Refining a nanobody against a Slackia exigua response regulator

The target is a response regulator transcription factor from Slackia exigua, or possibly one domain of it: MGEGRTLEARYNELAGEFKLTPREVEVMMYLYRGRTKAYIAETLFLTENTVRGHAKHLYAELDVHSRRDLLDLIDAVDTDSQRTDARSLRSEG

The starting binder is this nanobody: QVQLVESGGALVQPGGSLRLSCAASGFIFSITTLRWYRQAPGKEREWVAGMYRRVPFTSYEDSVKGRFTISRDDARNTVYLQMNSLKPEDTAVYYCNVKGDDEYWGQGTQVTVSS

Structure prediction before any mutation:
């Protein structure tokens, strides 16, 4: 609940911003913890091909190009300024 | 309407430096990522560098790490790619890309590294 909640808050922030499916979030959580796609498939009652598909879409949606980048992205999520700041380019209301 | 315009591409010698700029005009309601891609003759377009609107994280393709730096100037609505220690292998058309609810591409700027 303690550390897990903090990490889950980061997962949820990414899921909302990048519109990840619930399945992609589950796959992301296991990948972050170092689990293999085979482990994920067994645990979630999926085929390895299905897990591979979710991982591919997850990587594409988050625009990460390596596992190290995925982990670093998750670790870099900050719940304050980045969530509320929409001023980089002009916005339409 | 949103338009992205890259500039700064040039012919330079190996070891030289260039800074590419990507100026945005118009509104993008929800921005998530800002990226640079490149396409060498006869090759597929490849991702080069990316940064996130709301996460303080930048990432780079392995062959450019330590040589290229992506950055932005929010006041000017501009994304930059600083390219140092340029090599002939960096020769390509470089494309700016901004993604949010929609995805936008620039028309590209030619970088040529040749002696």
């Amino acid at each position: 609940m303690g550390e897990g909640r903090t990490l889950e808050a980061r997962y949820n922030e990414l899921a909302g911003e990048f519109k990840l499916t619930p399945r992609e979030v589950e796959v992301m959580m296991y990948l972050y913890r170092g689990r293999t796609k085979a482990y994920i498939a067994e645990t979630l009652f999926l085929t390895e091909n299905t897990v591979r598909g979710h991982a591919k879409h997850l990587y594409a949606e988050l625009d990460v190009h390596s596992r190290r980048d995925l982990l670093d992205l998750i670790d870099a999520v900050d719940t304050d300024s980045q969530r509320t700041d929409a001023r980089s380019l002009r916005s339409e209301g | 309407q949103v338009q992205l315009v890259e500039s700064g591409g040039a012919l330079v010698q190996p070891g030289g430096s260039l800074r590419l700029s990507c100026a945005a005009s118009g509104f993008i309601f929800s921005i998530t990522t800002l990226r640079w891609y490149r396409q060498a003759p006869g090759k597929e377009r490849e991702w080069v560098a990316g940064m996130y609107r709301r996460v303080p994280f930048t990432s780079y393709e392995d062959s450019v790490k330590g040589r290229f730096t992506i950055s932005r100037d929010d006041a000017r609505n501009t994304v930059y790619l600083q390219m140092n220690s340029l090599k002939p292998e960096d020769t390509a058309v470089y494309y700016c890309n901004v993604k949010g609810d929609d995805e936008y591409w620039g028309q590209g700027t030619q970088v040529t590294v040749s002696s």

The site combines hydrophobic target residues (Phe18, Leu73, Ala76, Val77), acidic ones (Glu17, Asp63, Asp69, Asp72) and the C-terminal tail around Leu89. The nanobody meets it mainly through its CDR1 and CDR2 loops. Numbering is sequential along each chain and follows no antibody scheme. Every gain, loss or lack of change described here, like every structure, is computed rather than measured.

1. What does Val55Ile in CDR2 do to the starting design? Predicted affinity increases, and this becomes the best design so far. Both side chains rest against target Leu73, Ala76 and Val77. Isoleucine's extra carbon may fill this hydrophobic patch better, although the pose also shifts.

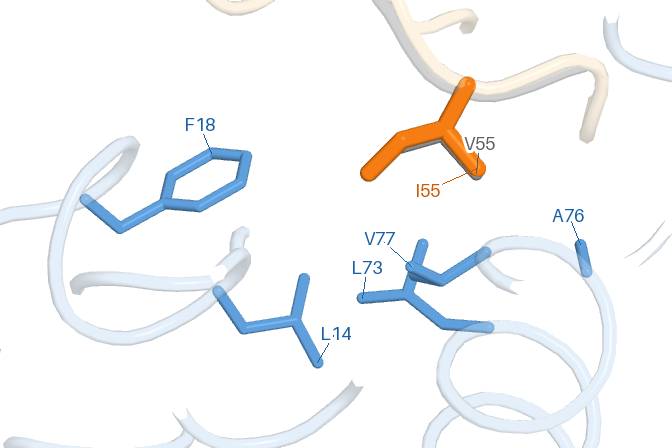
Val55Ile is shown near target Leu73, Ala76 and Val77, with the old binder laid onto the new pose, the old side chain gray, the new one orange and target residues blue. Each close-up shows one of several predicted models, with close polar atoms joined by dashes; only those that persist from model to model count as bonds in the text.

2. How does the binder fare with Arg54Gly and Ser59Gly? It ranks far lower. Arg54 had a salt bridge to target Glu17, while Ser59 only grazed target Asp69. The variant cannot be placed reliably, so a lost charge pair and a floppier CDR2 are only possible explanations.

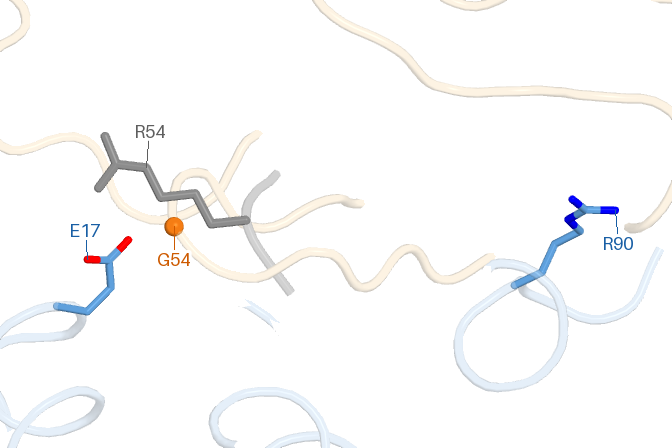
Arg54Gly is shown with target Glu17 and Arg90.

3. What follows from Tyr52Leu with Phe57Val? Predicted affinity decreases sharply, and no dependable pose emerges. Tyr52 lay against target Phe18 and Leu73 and hydrogen-bonded to the backbone of Leu62 and Asp63, while Phe57 covered target Asp69, Asp72 and Leu73. Smaller aliphatic side chains probably cannot cover as much surface.

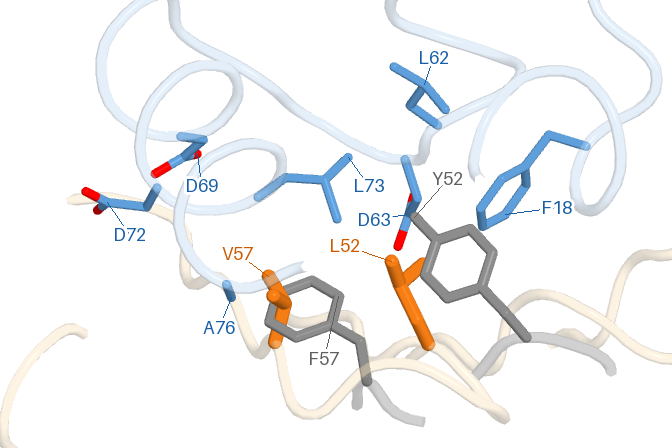
Tyr52Leu and Phe57Val appear with target Phe18, Asp63, Asp69, Asp72 and Leu73.

4. What about Thr33Leu with Ser59Thr? The result is expected to be a stronger binder, and both mutations are carried forward. Leu33 keeps the contact with target Phe18 and also reaches Asp63. Thr59 settles against target Asp69, which serine only brushed. Either added contact could account for the gain.

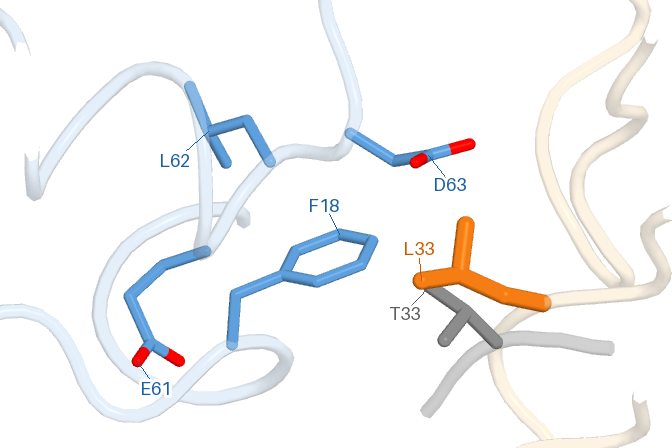
Thr33Leu is shown beside target Phe18 and Asp63.

5. Where do Ile31Leu and Leu33Gly leave the design? It ranks far below the best design so far. Leu31 gains a steady contact with target Leu89, but Gly33 has no side chain to meet target Phe18 and Asp63. That gap is the likelier cause.

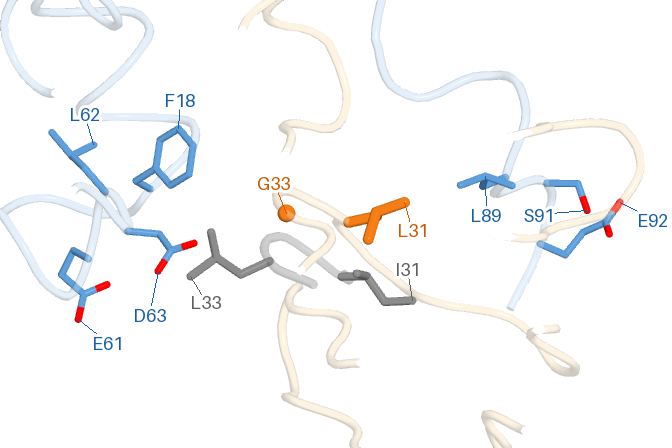
Ile31Leu and Leu33Gly appear with target Phe18, Asp63 and Leu89.

6. What happens with Leu33Phe and Tyr52Arg? A much weaker binder is expected, with no trustworthy pose. Leu33 and Tyr52 both touched target Phe18. A bulkier ring might crowd that spot, and arginine might sit poorly on a hydrophobic surface, but this round cannot separate the effects.

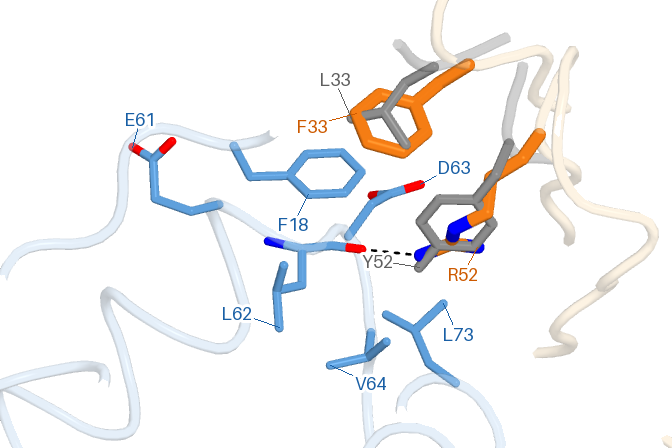
Tyr52Arg and Leu33Phe are drawn with target Phe18, Leu62, Asp63 and Leu73.

7. How does Thr32Asp alone affect the design? Predicted affinity decreases. Threonine leaned on target Glu17 and Phe18. Aspartate keeps the Phe18 contact but puts a negative charge beside Glu17, and the repulsion plausibly outweighs new contacts with the target's tail.

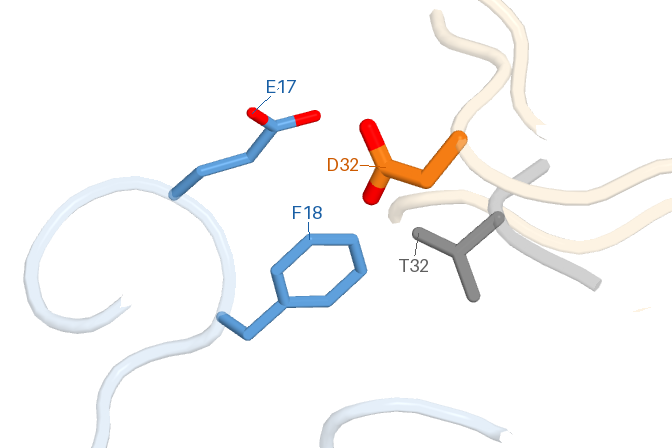
Thr32Asp is shown beside target Glu17 and Phe18.

8. What comes of Ser30Asn with Gly50Phe? The variant ranks far lower, and its placement is uncertain. Ser30 had no stable partner, and Gly50 lay just within reach of target Asp63. There may be no room for a ring at binder position 50.

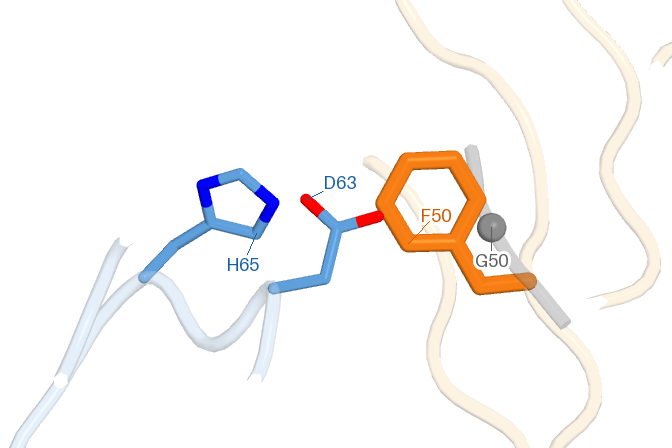
Gly50Phe appears with target Asp63 and His65.

9. What if Tyr52Leu is paired with Thr59Ser? Predicted affinity decreases greatly. Leu52 still meets target Phe18 but loses Leu73 and the hydrogen bonds to the target backbone, which its side chain cannot form. Ser59 only skims target Asp63 and Asp69, so both mutations may contribute.

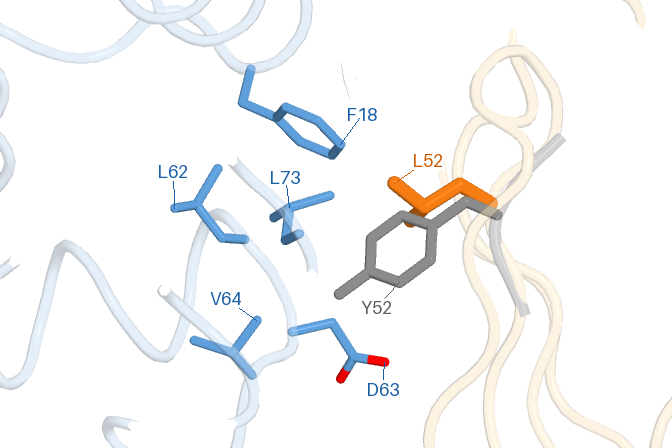
Tyr52Leu is drawn with target Phe18, Leu62, Asp63 and Leu73.

10. How do Pro56Val and Thr59Tyr perform? The design ranks lower. Tyr59 trades target Asp69 for a hydrogen bond to Asp63, and Val56 gives up proline's contact with target Thr79. In the shifted pose, binder Tyr52 loses its bond to the Asp63 backbone, so one new hydrogen bond comes with the loss of an old one.

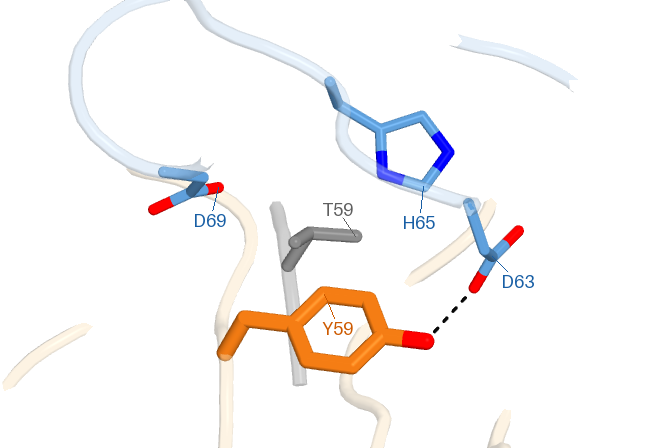
Thr59Tyr is shown with target Asp63, His65 and Asp69.

11. What is the effect of Phe29Trp with Thr59Gly? This is expected to be a much weaker binder. Neither ring at binder position 29 steadily touches the target, while Gly59 loses threonine's contact with target Asp69. That loss may matter, though tryptophan could also disturb the shape of CDR1.

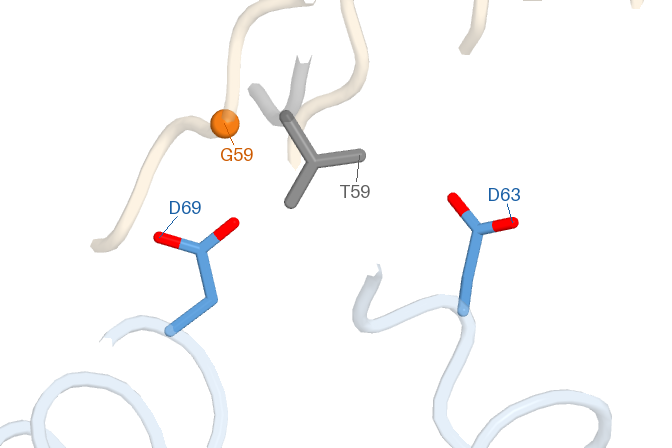
Thr59Gly appears with target Asp63 and Asp69.

12. What do Ile28Leu and Tyr52Phe bring? Predicted affinity decreases steeply. Binder residue 28 only grazes the target's tail in either form. Phe52 retains target Phe18 and Leu73 but lacks the hydroxyl that bonded to the backbone of Leu62 and Asp63. This suggests that the ring alone is not enough.

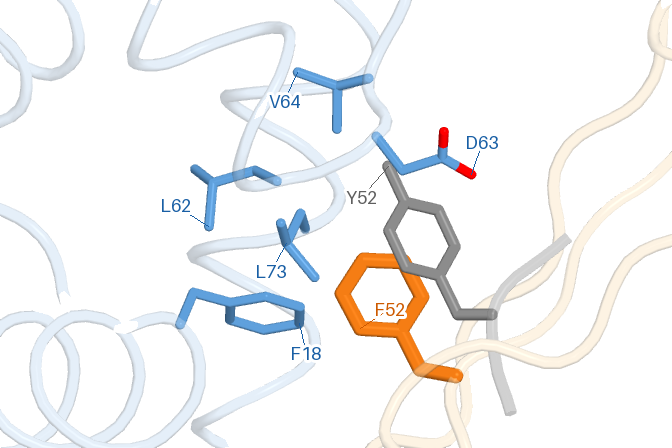
Tyr52Phe is shown with target Phe18, Leu62, Asp63 and Leu73.

13. How does the design respond to Thr32Ser and Phe57Tyr? It ranks higher and becomes the best design so far. Ser32 adds a hydrogen bond to target Glu17, and Tyr57 adds hydrogen bonds to target Asp69 and Asp72, each keeping the earlier contacts. Hydroxyl donors suit carboxylates, so either mutation or both may help.

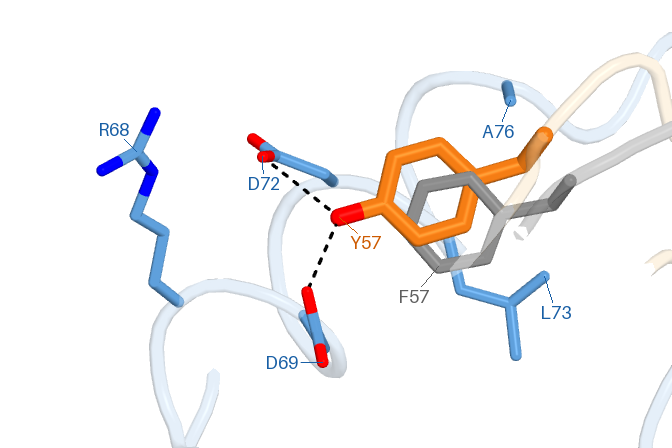
Phe57Tyr is drawn with target Asp69, Asp72 and Leu73.

14. What does Ile28His do by itself? Predicted affinity stays about the same, and isoleucine is retained. Since the previous round, Ile28 has touched target Leu89 and made a backbone hydrogen bond to target Ser88. Histidine holds neither, which suggests that these tail contacts contribute little.

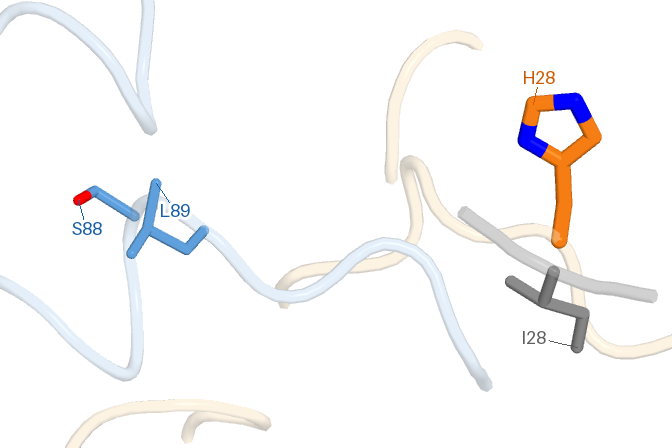
Ile28His appears with target Ser88 and Leu89.

15. What results from Ile28Asn with Tyr57Trp? A weaker binder is expected. Asn28 lets go of target Ser88 and Leu89, as histidine did without apparent cost. Trp57 is the likelier cause, since it covers target Asp72, Leu73 and Ala76 but forfeits the hydrogen bonds to Asp69 and Asp72.

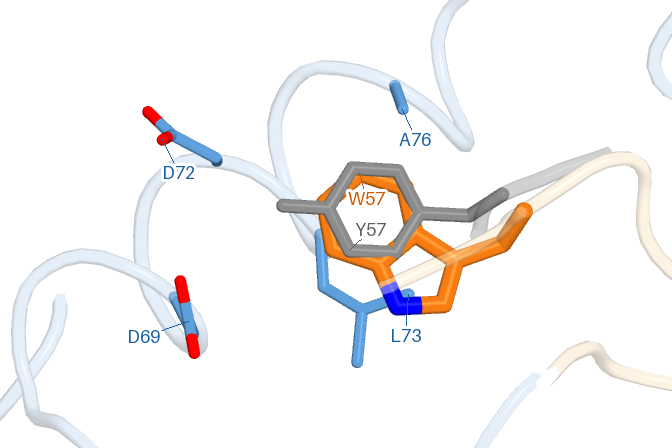
Tyr57Trp is shown with target Asp69, Asp72, Leu73 and Ala76, with the old binder laid onto the new pose.

16. How do Pro56Gly and Tyr57His compare with the best design so far? The variant ranks lower. Like tryptophan, His57 touches target Asp72, Leu73 and Ala76 without reproducing tyrosine's hydrogen bonds. Gly56 loses only a faint contact with target Ala76, but it may also loosen the loop.

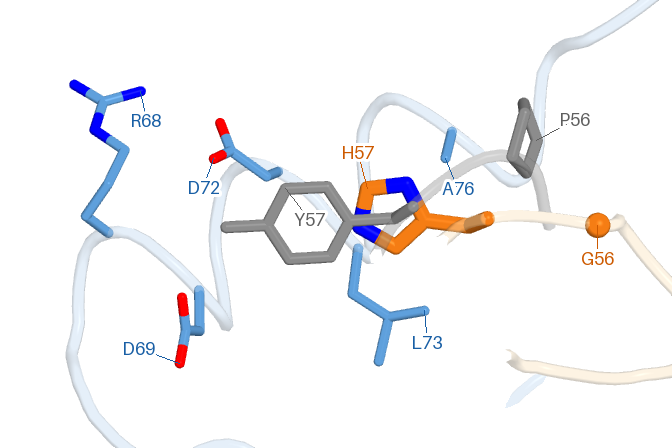
Tyr57His and Pro56Gly appear with target Asp69, Asp72, Leu73 and Ala76.

17. What happens when Arg35Ile accompanies Ile55Val? Predicted affinity decreases sharply. Ile35 still touches target Asp63 but cannot keep arginine's salt bridge. Val55 reverses the first round's favorable mutation and here loses target Val77, so both changes probably carry a cost.

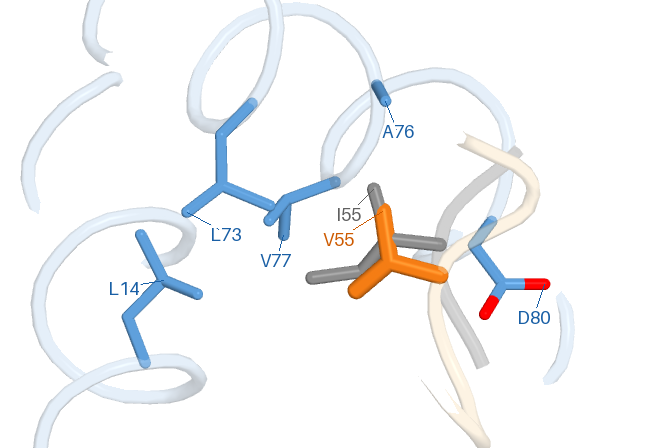
Ile55Val is drawn with target Leu73, Ala76 and Val77.

18. Where do Ser30Met and Thr59Val place the design? It ranks far lower. Binder residue 30 has no steady partner before or after. Valine resembles threonine in shape but only brushes target Asp69, perhaps because this acidic spot prefers a hydroxyl. The contacts do not fully explain so large a drop.

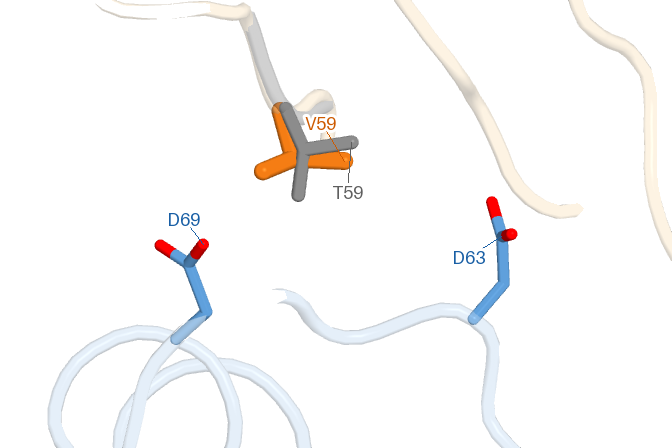
Thr59Val is shown with target Asp63 and Asp69, with the old binder laid onto the new pose.

The best design overall comes from round 13 and ranks far higher than the start, with a confidently predicted interface. It carries Thr32Ser, Thr33Leu, Val55Ile, Phe57Tyr and Ser59Thr: QVQLVESGGALVQPGGSLRLSCAASGFIFSISLLRWYRQAPGKEREWVAGMYRRIPYTTYEDSVKGRFTISRDDARNTVYLQMNSLKPEDTAVYYCNVKGDDEYWGQGTQVTVSS

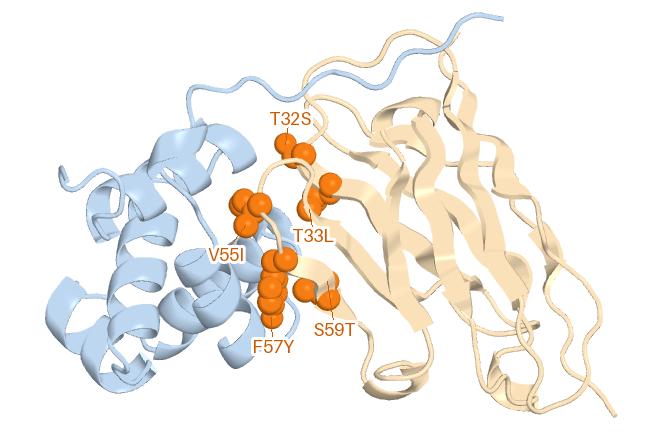
The whole final complex is shown with the target pale blue, the binder pale orange and the side chains that differ from the start as orange spheres.

Against this target, the predictions favor a binder that covers the hydrophobic surface and offers hydroxyls to the polar groups around it. For the covering, they favor Leu33 against target Phe18, and Ile55 against target Leu73, Ala76 and Val77. Tyrosine does both jobs at binder positions 52 and 57, with Tyr52 bonding to the backbone of target Leu62 and Asp63, and Tyr57 to target Asp69 and Asp72. Small hydroxyl-bearing residues are favored beside other acidic groups, with Ser32 at target Glu17 and Thr59 at target Asp69, while binder Arg35 supplies a positive partner for target Asp63. Of the retained mutations, only Val55Ile is tested alone, so the other preferences are inferred from pairs.

The predictions disfavor a negative charge beside target Glu17, and they rank designs lower when Tyr52, Tyr57 or Thr59 is replaced. They also caution against glycine at binder positions that touch the target and against bulk at binder position 50. Contacts with the target's tail come and go with the pose and appear to be a lower priority.